Biochemist: Which surface of the target, a DUF2591 domain-containing protein from Burkholderiaceae, does this nanobody cover?

The target sequence is: MRPATRDEIARMFAPVDRWMTTEEGAAACAAKGDCFVLEQDGVPVLAWSLKVDGDELFIQAAAGRAGFDLTEFGLALVERQADGFRSIAFRTRRRGLMKKAIDNGYYPAWRKGDVVLMRKDLR

The starting nanobody is: DVQLVESGGGLVQPGGSLRLSCAASGFTFPIVWMGWFRQAPGKEREFIGGINGNTGNTYYAVSVKGRFTISRDNSKNTLYLQMNSLRPEDTAVYYCAALTPGGGPSGRVDLYWGQGTLVTVSS

Predicted starting complex, target first:
């Protein structure tokens, strides 16, 4: 994986803007944090944005090609970046992602409307 | 009407044990996750542990791992928290939480909370 440019992040996140859990949309969220891509055969297949909030690492947005959403694989990959943090968290309205996160030790910390904050304690 | 009702709180000496219960009623859809949180005076709500409703896998906060055990009786729709080797810092209001899918094909997820039960560990 590698750091992403703002332009490629904006392009990769555009298809998922309707799924964003914030009012600002994916591109605006990506501008506030560090952005990364995973490549497969030189082609970006997963992009995500991280923000540090105290001792918590927050996944602001993620987008991928089919089969590369924030699934079990994507969550495990991002968790490797959380060394030294107390917790990692993200917001979602997607039931499938909530179930996958629960399978990997995340818990629903709070809910507002159809958005749930999923958190995993690392230490 | 969906309800989570905690019981079993009380006063206990350090080193003692206590078993909390959370009776769940009124749920139309299967509960996909249940868990326990606590809140001590002047502190933020803290995750204690949870159980995956499908796999039965349990997860615990580091502060309680090895001392607390979560179990569920599906025949009674009741979640338990067995607390052993209690310490004064375990003094808190303990809350049960449950995550369930909402109605409809694109339905919302609902996160429910109980009203809490007080546990006091006093020397």
């Amino acid at each position: 994986m590698r750091p992403a440019t703002r332009d490629e992040i904006a392009r990769m996140f555009a298809p998922v803007d309707r799924w964003m859990t914030t009012e600002e949309g994916a591109a605006a969220c990506a501008a506030k944090g560090d952005c990364f891509v995973l490549e497969q055969d030189g082609v970006p297949v997963l992009a995500w944005s991280l923000k540090v909030d105290g001792d918590e690492l927050f996944i602001q947005a993620a987008a991928g090609r089919a089969g590369f959403d924030l699934t079990e694989f994507g969550l495990a990959l991002v968790e490797r970046q959380a060394d030294g943090f107390r917790s990692i968290a993200f917001r979602t309205r997607r039931r499938g992602l909530m179930k996958k996160a629960i399978d990997n030790g995340y818990y629903p910390a709070w809910r507002k409307g159809d958005v749930v904050l999923m958190r995993k304690d690392l230490r | 009407d969906v309800q989570l009702v905690e019981s079993g709180g009380g006063l206990v000496q350090p080193g003692g044990s206590l078993r909390l219960s959370c009776a769940a009623s009124g749920f139309t859809f299967p509960i996909v996750w249940m868990g326990w949180f606590r809140q001590a005076p002047g502190k933020e709500r803290e995750f204690i542990g949870g159980i995956n409703g499908n796999t039965g896998n349990t997860y615990y906060a580091v502060s309680v791992k090895g001392r607390f055990t979560i179990s569920r009786d599906n025949s009674k729709n009741t979640l338990y928290l067995q607390m052993n080797s209690l310490r004064p810092e375990d003094t808190a209001v303990y809350y049960c939480a449950a995550l369930t899918p909402g109605g409809g094909p694109s339905g919302r997820v609902d996160l429910y909370w109980g009203q809490g039960t007080l546990v006091t560990v006093s020397s």

Structural biologist: It covers the target's helix around Arg95 to Asp103 and the following strand, Tyr107 to Arg111. The binder meets them with its three CDR loops and several framework residues. Numbering runs sequentially along each chain, without an antibody scheme. All structures and outcomes here are computed predictions, not measurements.

Biochemist: Taking the start as our reference, what does Trp33Val + Arg108Gln do in the binder?

Structural biologist: Predicted affinity decreases sharply. In CDR1, Trp33 rests against the target's Ile102, Tyr107 and Pro108, while Arg108 in CDR3 touches target Asp114 and lies near the like-charged Arg111. The variant has no reliable pose. Losing the broad aromatic ring is a plausible cause, though the swaps aren't separated.

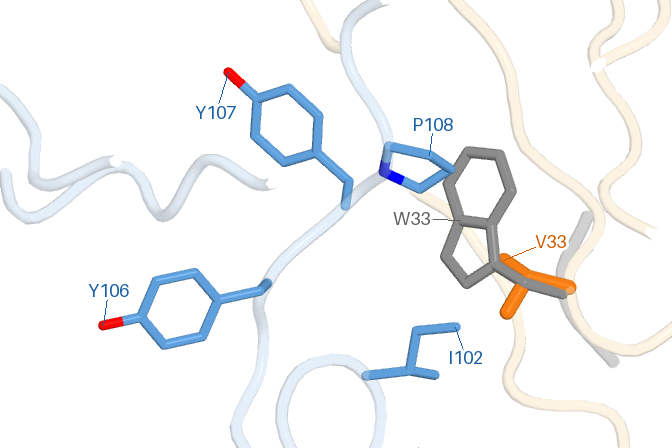
Trp33Val laid onto the reference pose, with the old side chain gray, the new one orange, and target Ile102, Tyr106, Tyr107 and Pro108 blue. Here and below, any dashes link polar atoms that lie close in one sampled model; the discussion ignores those that don't recur across predictions.

Biochemist: What about Gly103Thr in CDR3?

Structural biologist: It is expected to hurt. Gly103 has no steady target contact, and the variant cannot be placed confidently, so contacts don't explain this. The loop may need glycine's backbone freedom.

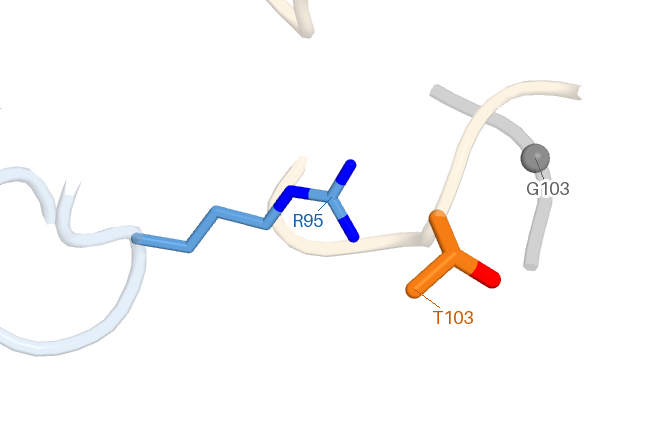
Gly103Thr, shown with target Arg95.

Biochemist: And Gly102Ala + Leu111Gln, in the same loop?

Structural biologist: That design comes out far behind in the prediction, with no dependable pose. Gly102 only grazes target Arg95, but Leu111 nestles against target Pro108, Trp110 and Arg111. A polar amide probably suits that patch poorly, although alanine could also restrict the loop.

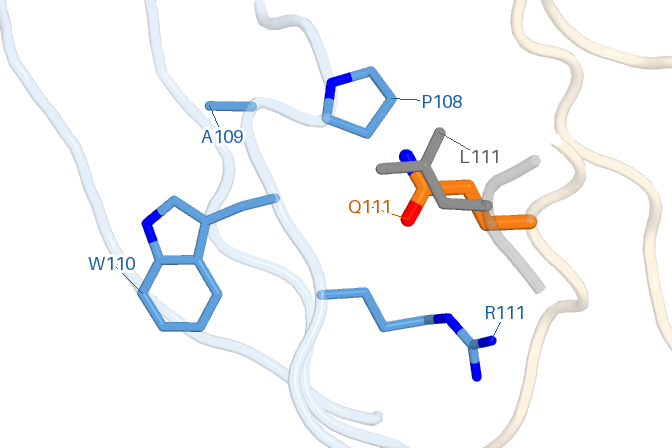
Leu111Gln beside target Pro108, Ala109, Trp110 and Arg111.

Biochemist: How does Asn52Thr + Asp110Glu fare?

Structural biologist: Predicted affinity increases greatly, and this becomes the reference. In CDR2, Thr52 keeps the contact with target Ile102 but gives up asparagine's hydrogen bond to target Asp103. In CDR3, Asp110 scarcely reaches target Arg111, whereas the longer Glu110 forms a salt bridge with it. Binder Tyr59 also gains contact with target Asn104. The bridge is an appealing explanation, but both swaps arrive together.

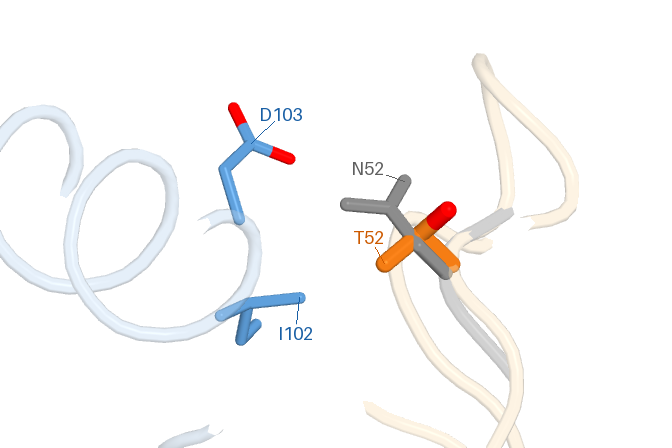
Asn52Thr beside target Ile102 and Asp103.

Biochemist: What happens with Pro101Ile in CDR3?

Structural biologist: It is expected to enhance affinity, and is carried into the reference. Pro101 touches target Arg95 and makes a backbone hydrogen bond to it. Isoleucine loses that bond but lies against Arg95, Met98 and Lys99 on the target helix. Wider nonpolar contact with methionine and the stems of the charged side chains probably outweighs the loss.

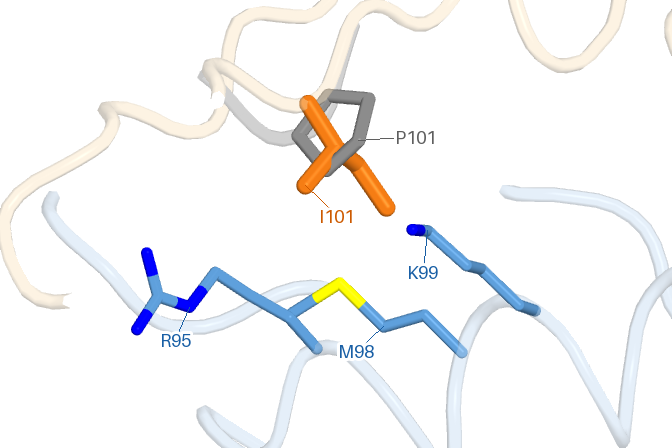
Pro101Ile with target Arg95, Met98 and Lys99.

Biochemist: What about Thr52Met + Tyr59Trp in CDR2?

Structural biologist: The pair comes out behind in the prediction. Met52 touches target Asp103 as well as Ile102. Trp59 lies against target Asp103, Asn104 and Gly105, but lacks tyrosine's hydrogen bond to the Asp103 backbone. Either the added bulk or the missing bond could be responsible.

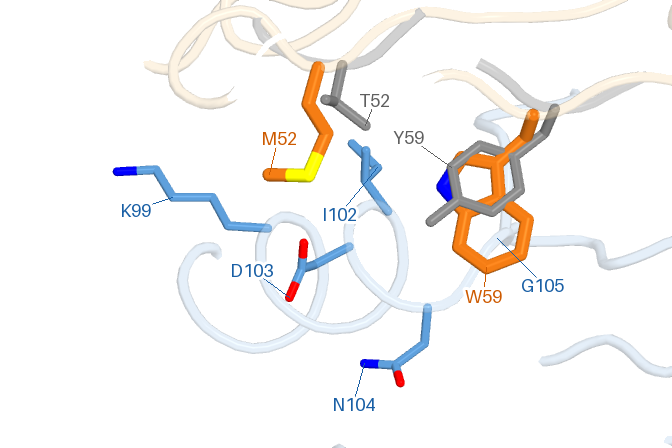
Thr52Met + Tyr59Trp with target Lys99 and Ile102 through Gly105.

Biochemist: And Thr52Asp + Glu110Asp?

Structural biologist: Predicted affinity is about the same, so the reference stays. Asp52 still touches target Ile102, though it brings a negative charge near target Asp103. Asp110 keeps the salt bridge to target Arg111, so in this setting the shorter acid apparently reaches too.

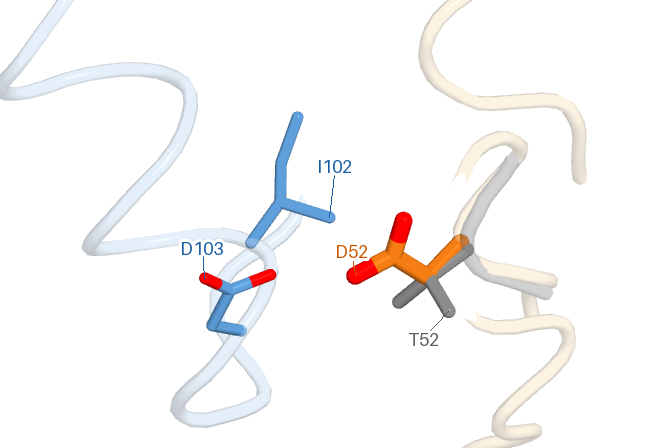
Thr52Asp next to target Ile102 and Asp103.

Biochemist: What does Tyr59Thr + Leu99Val do?

Structural biologist: It is expected to hurt badly. In the reference, Tyr59 hydrogen-bonds to the target's Asp103 backbone and covers Asn104 and Gly105, while Leu99 in CDR3 meets target Pro108. Both replacements are shorter and may fall short of those partners, but no trustworthy pose emerges to show it.

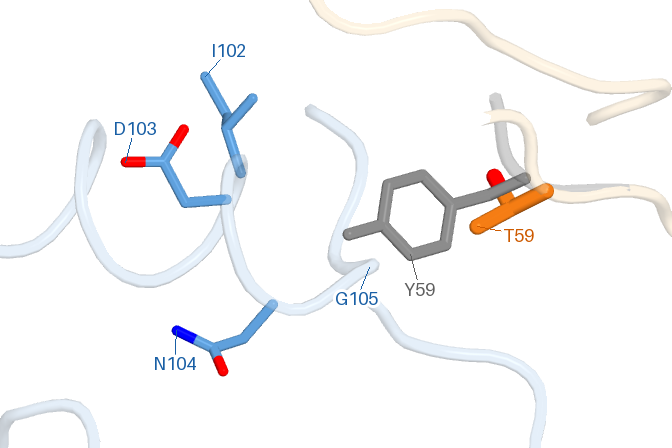
Tyr59Thr with target Ile102, Asp103, Asn104 and Gly105.

Biochemist: How about Gly102Asp?

Structural biologist: It comes out level in the prediction and isn't kept. Where glycine brushes target Arg95, Asp102 makes a backbone hydrogen bond to it, and the binder's framework Arg45 gains one to the backbone of target Ala109. These extra bonds bring no evident net benefit.

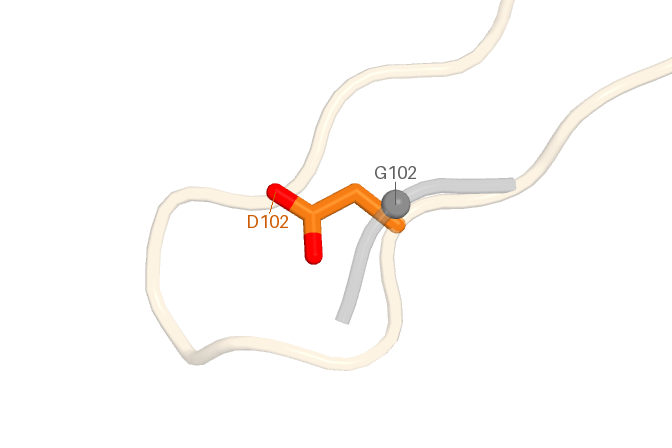
Gly102Asp, with no target residue close enough to be drawn.

Biochemist: What if Thr52Asn restores the starting residue?

Structural biologist: Predicted affinity hardly moves, and the reference keeps threonine. Asn52 touches target Ile102 and regains the hydrogen bond to Asp103, while binder Tyr59 loses contact with target Asn104. This hints that Asp110Glu matters more in the earlier pair, although position 101 now differs too.

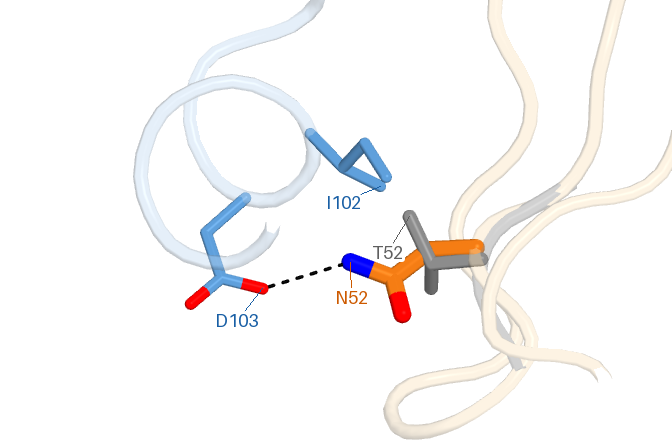
Thr52Asn beside target Ile102 and Asp103.

Biochemist: Where does Ile101Leu + Glu110Tyr land?

Structural biologist: Far behind in the prediction. Leu101 still touches target Arg95 and Lys99 and adds a backbone hydrogen bond to Arg95, but loses Met98. Tyr110 leans on target Arg111 with no charge to form a salt bridge. Either loss could contribute.

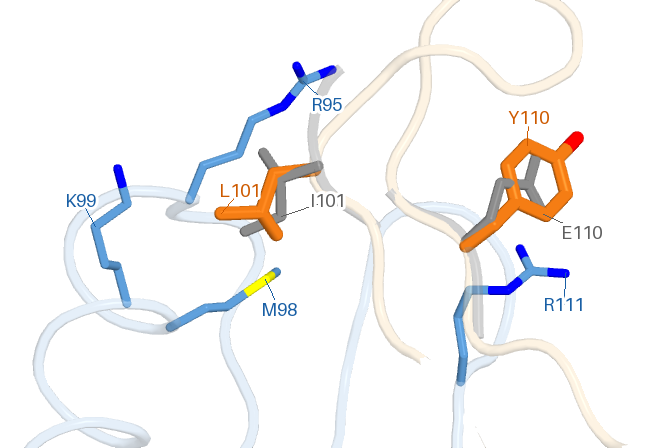
Ile101Leu + Glu110Tyr with target Arg95, Met98, Lys99 and Arg111.

Biochemist: And Leu99Trp + Gly107Lys, both in CDR3?

Structural biologist: They are expected to reduce affinity substantially. Leu99 sits against target Pro108, and Gly107 hydrogen-bonds through its backbone to target Arg95. The variant's placement is uncertain, so I can only suggest that tryptophan crowds the interface, or that lysine strains the loop and puts positive charge near that arginine.

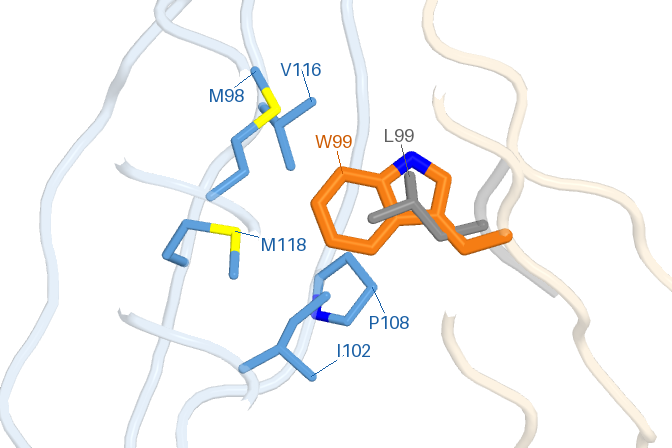
Leu99Trp among target Met98, Ile102, Pro108, Val116 and Met118.

Biochemist: What comes of Tyr59Trp + Gly104Asn?

Structural biologist: Little change in affinity is expected, and neither swap is kept. Trp59 retains contact with target Asn104 and Gly105 without the bond to Asp103. In CDR3, the binder's new Asn104 just skims target Arg95, where glycine has no steady partner. Tryptophan therefore seems tolerable, which casts suspicion on methionine in Thr52Met + Tyr59Trp, unless asparagine compensates here.

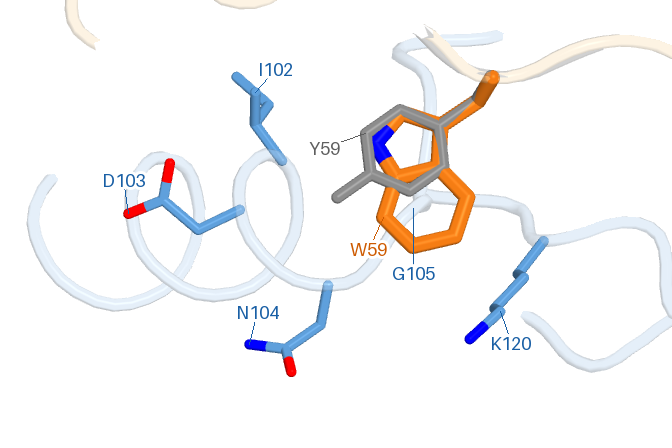
Tyr59Trp with target Ile102 through Gly105 and Lys120.

Biochemist: What about combining Thr52Asn + Gly102Asp?

Structural biologist: The prediction is roughly a tie, leaving the reference in place. Asn52 adds its hydrogen bond to target Asp103, and Asp102 its backbone bond to target Arg95. Together they behave much as each does alone.

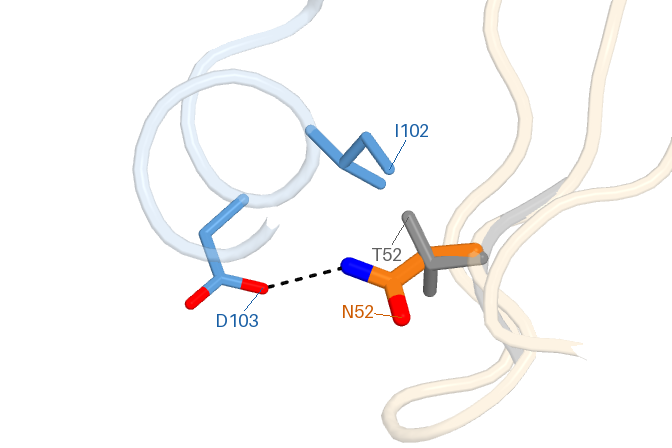
Thr52Asn, shown with target Ile102 and Asp103.

Biochemist: How does Ile101Phe compare?

Structural biologist: Predicted affinity holds about steady, and isoleucine stays. Phenylalanine covers target Arg95 and Met98 but no longer Lys99. That suggests the lysine contact is dispensable when a large nonpolar side chain still meets the other two.

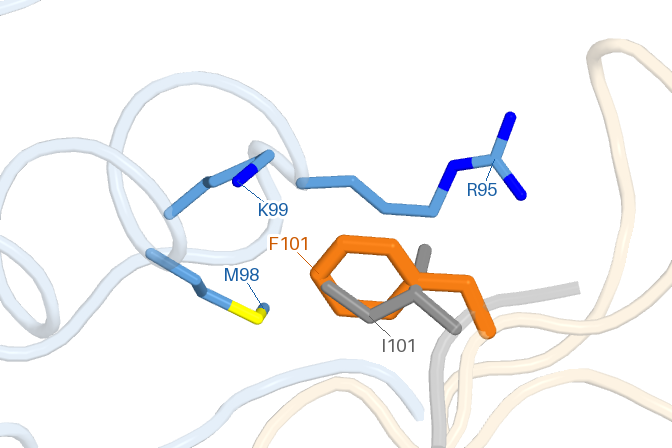
Ile101Phe beside target Arg95, Met98 and Lys99.

Biochemist: And Ile101Leu + Leu111Glu?

Structural biologist: Predicted affinity decreases steeply, and no convincing pose remains. The swaps alter both Ile101's seat on the target helix and Leu111's on target Pro108, Trp110 and Arg111. Burying a carboxylate there may be costly despite the nearby arginine. However, Ile101Leu also appears in another poorly ranked pair, so it may share the blame.

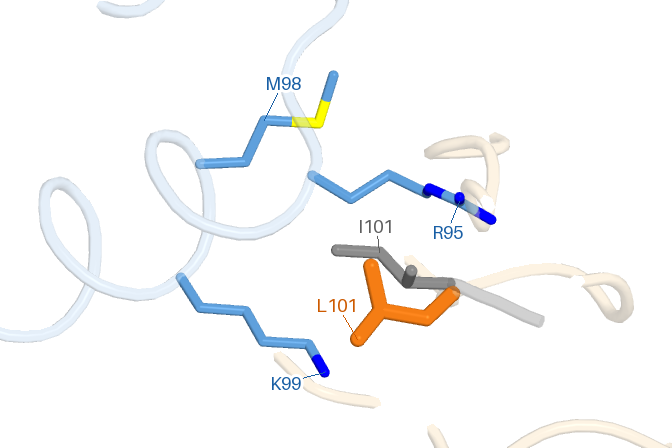
Ile101Leu laid onto the reference pose, with target Arg95, Met98 and Lys99.

Biochemist: What does Gly104Asp do?

Structural biologist: It is expected to make little difference, and isn't carried forward. Asp104 forms a backbone hydrogen bond to target Arg95, where glycine has no lasting contact. Such a bond may simply replace one with water.

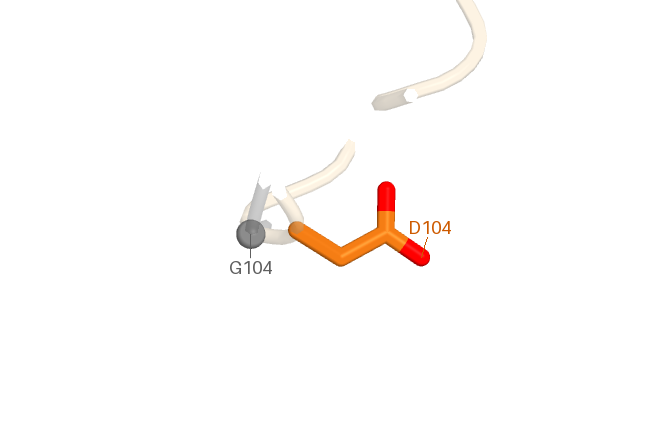
Gly104Asp, with no target residue near enough to appear.

Biochemist: And Gly104Asp + Leu111Val?

Structural biologist: That design is expected to reduce affinity. Val111 keeps target Arg111 but loses Pro108 and Trp110, and Asp104 has no steady contact here. Binder Val32 gains a contact with target Ile102. Since Gly104Asp alone is neutral, valine's shorter reach is the likely cause.

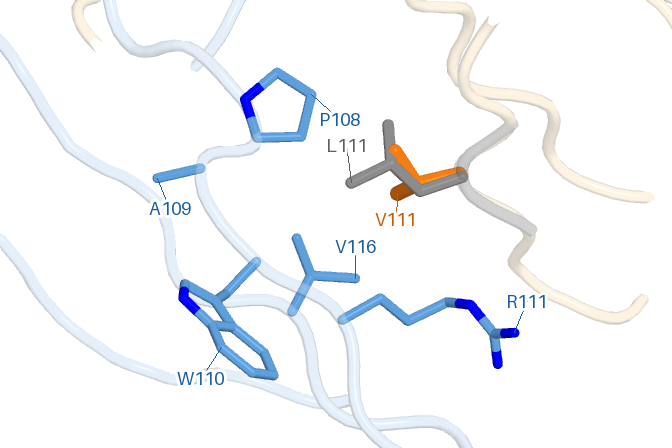
Leu111Val with target Pro108 through Arg111 and Val116.

Biochemist: Which design ranks best overall?

Structural biologist: The one carrying Asn52Thr + Pro101Ile + Asp110Glu. It comes out far ahead of the start in the prediction, and its modelled interface is moderately confident.

Its sequence is: DVQLVESGGGLVQPGGSLRLSCAASGFTFPIVWMGWFRQAPGKEREFIGGITGNTGNTYYAVSVKGRFTISRDNSKNTLYLQMNSLRPEDTAVYYCAALTIGGGPSGRVELYWGQGTLVTVSS

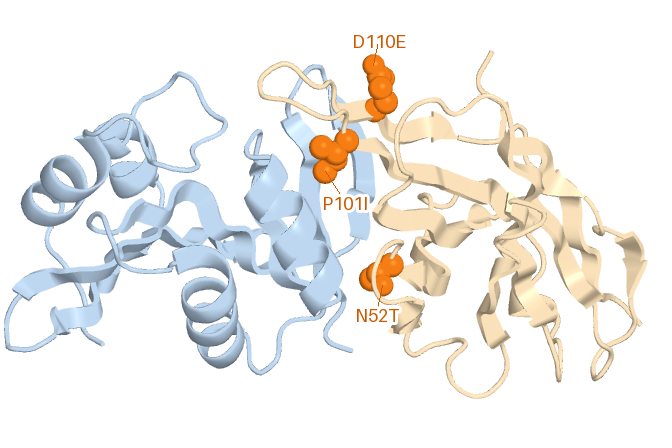
The whole final complex, with the target pale blue, the binder pale orange, and side chains that differ from the start as orange spheres.

Biochemist: So what does this target want from a binder?

Structural biologist: The predictions favor nonpolar coverage of both helix and strand, with a salt bridge alongside. That means isoleucine or phenylalanine at binder position 101, reaching target Arg95 and Met98, and leucine at 111, spanning target Pro108, Trp110 and Arg111. They also favor an acid at binder 110 that pairs with target Arg111, as glutamate does and aspartate sometimes can.

Binder Trp33, Leu99, Gly107 and an aromatic residue at 59 look worth keeping, though that evidence comes from paired swaps. The framework's Phe37 and Phe47 rest on target Tyr107, and binder Val109 on the helix, but these are untested. Binder position 52 accepts threonine, asparagine or aspartate, while methionine is suspect.

On the binder, the predictions argue against threonine at 103 and a shorter or polar residue at 111. Less directly, they discourage shrinking the aromatics at 33 and 59, resizing Leu99, placing leucine at 101 or removing the charge at 110. Extra hydrogen bonds from positions 52, 102 or 104 bring no clear gain in predicted affinity.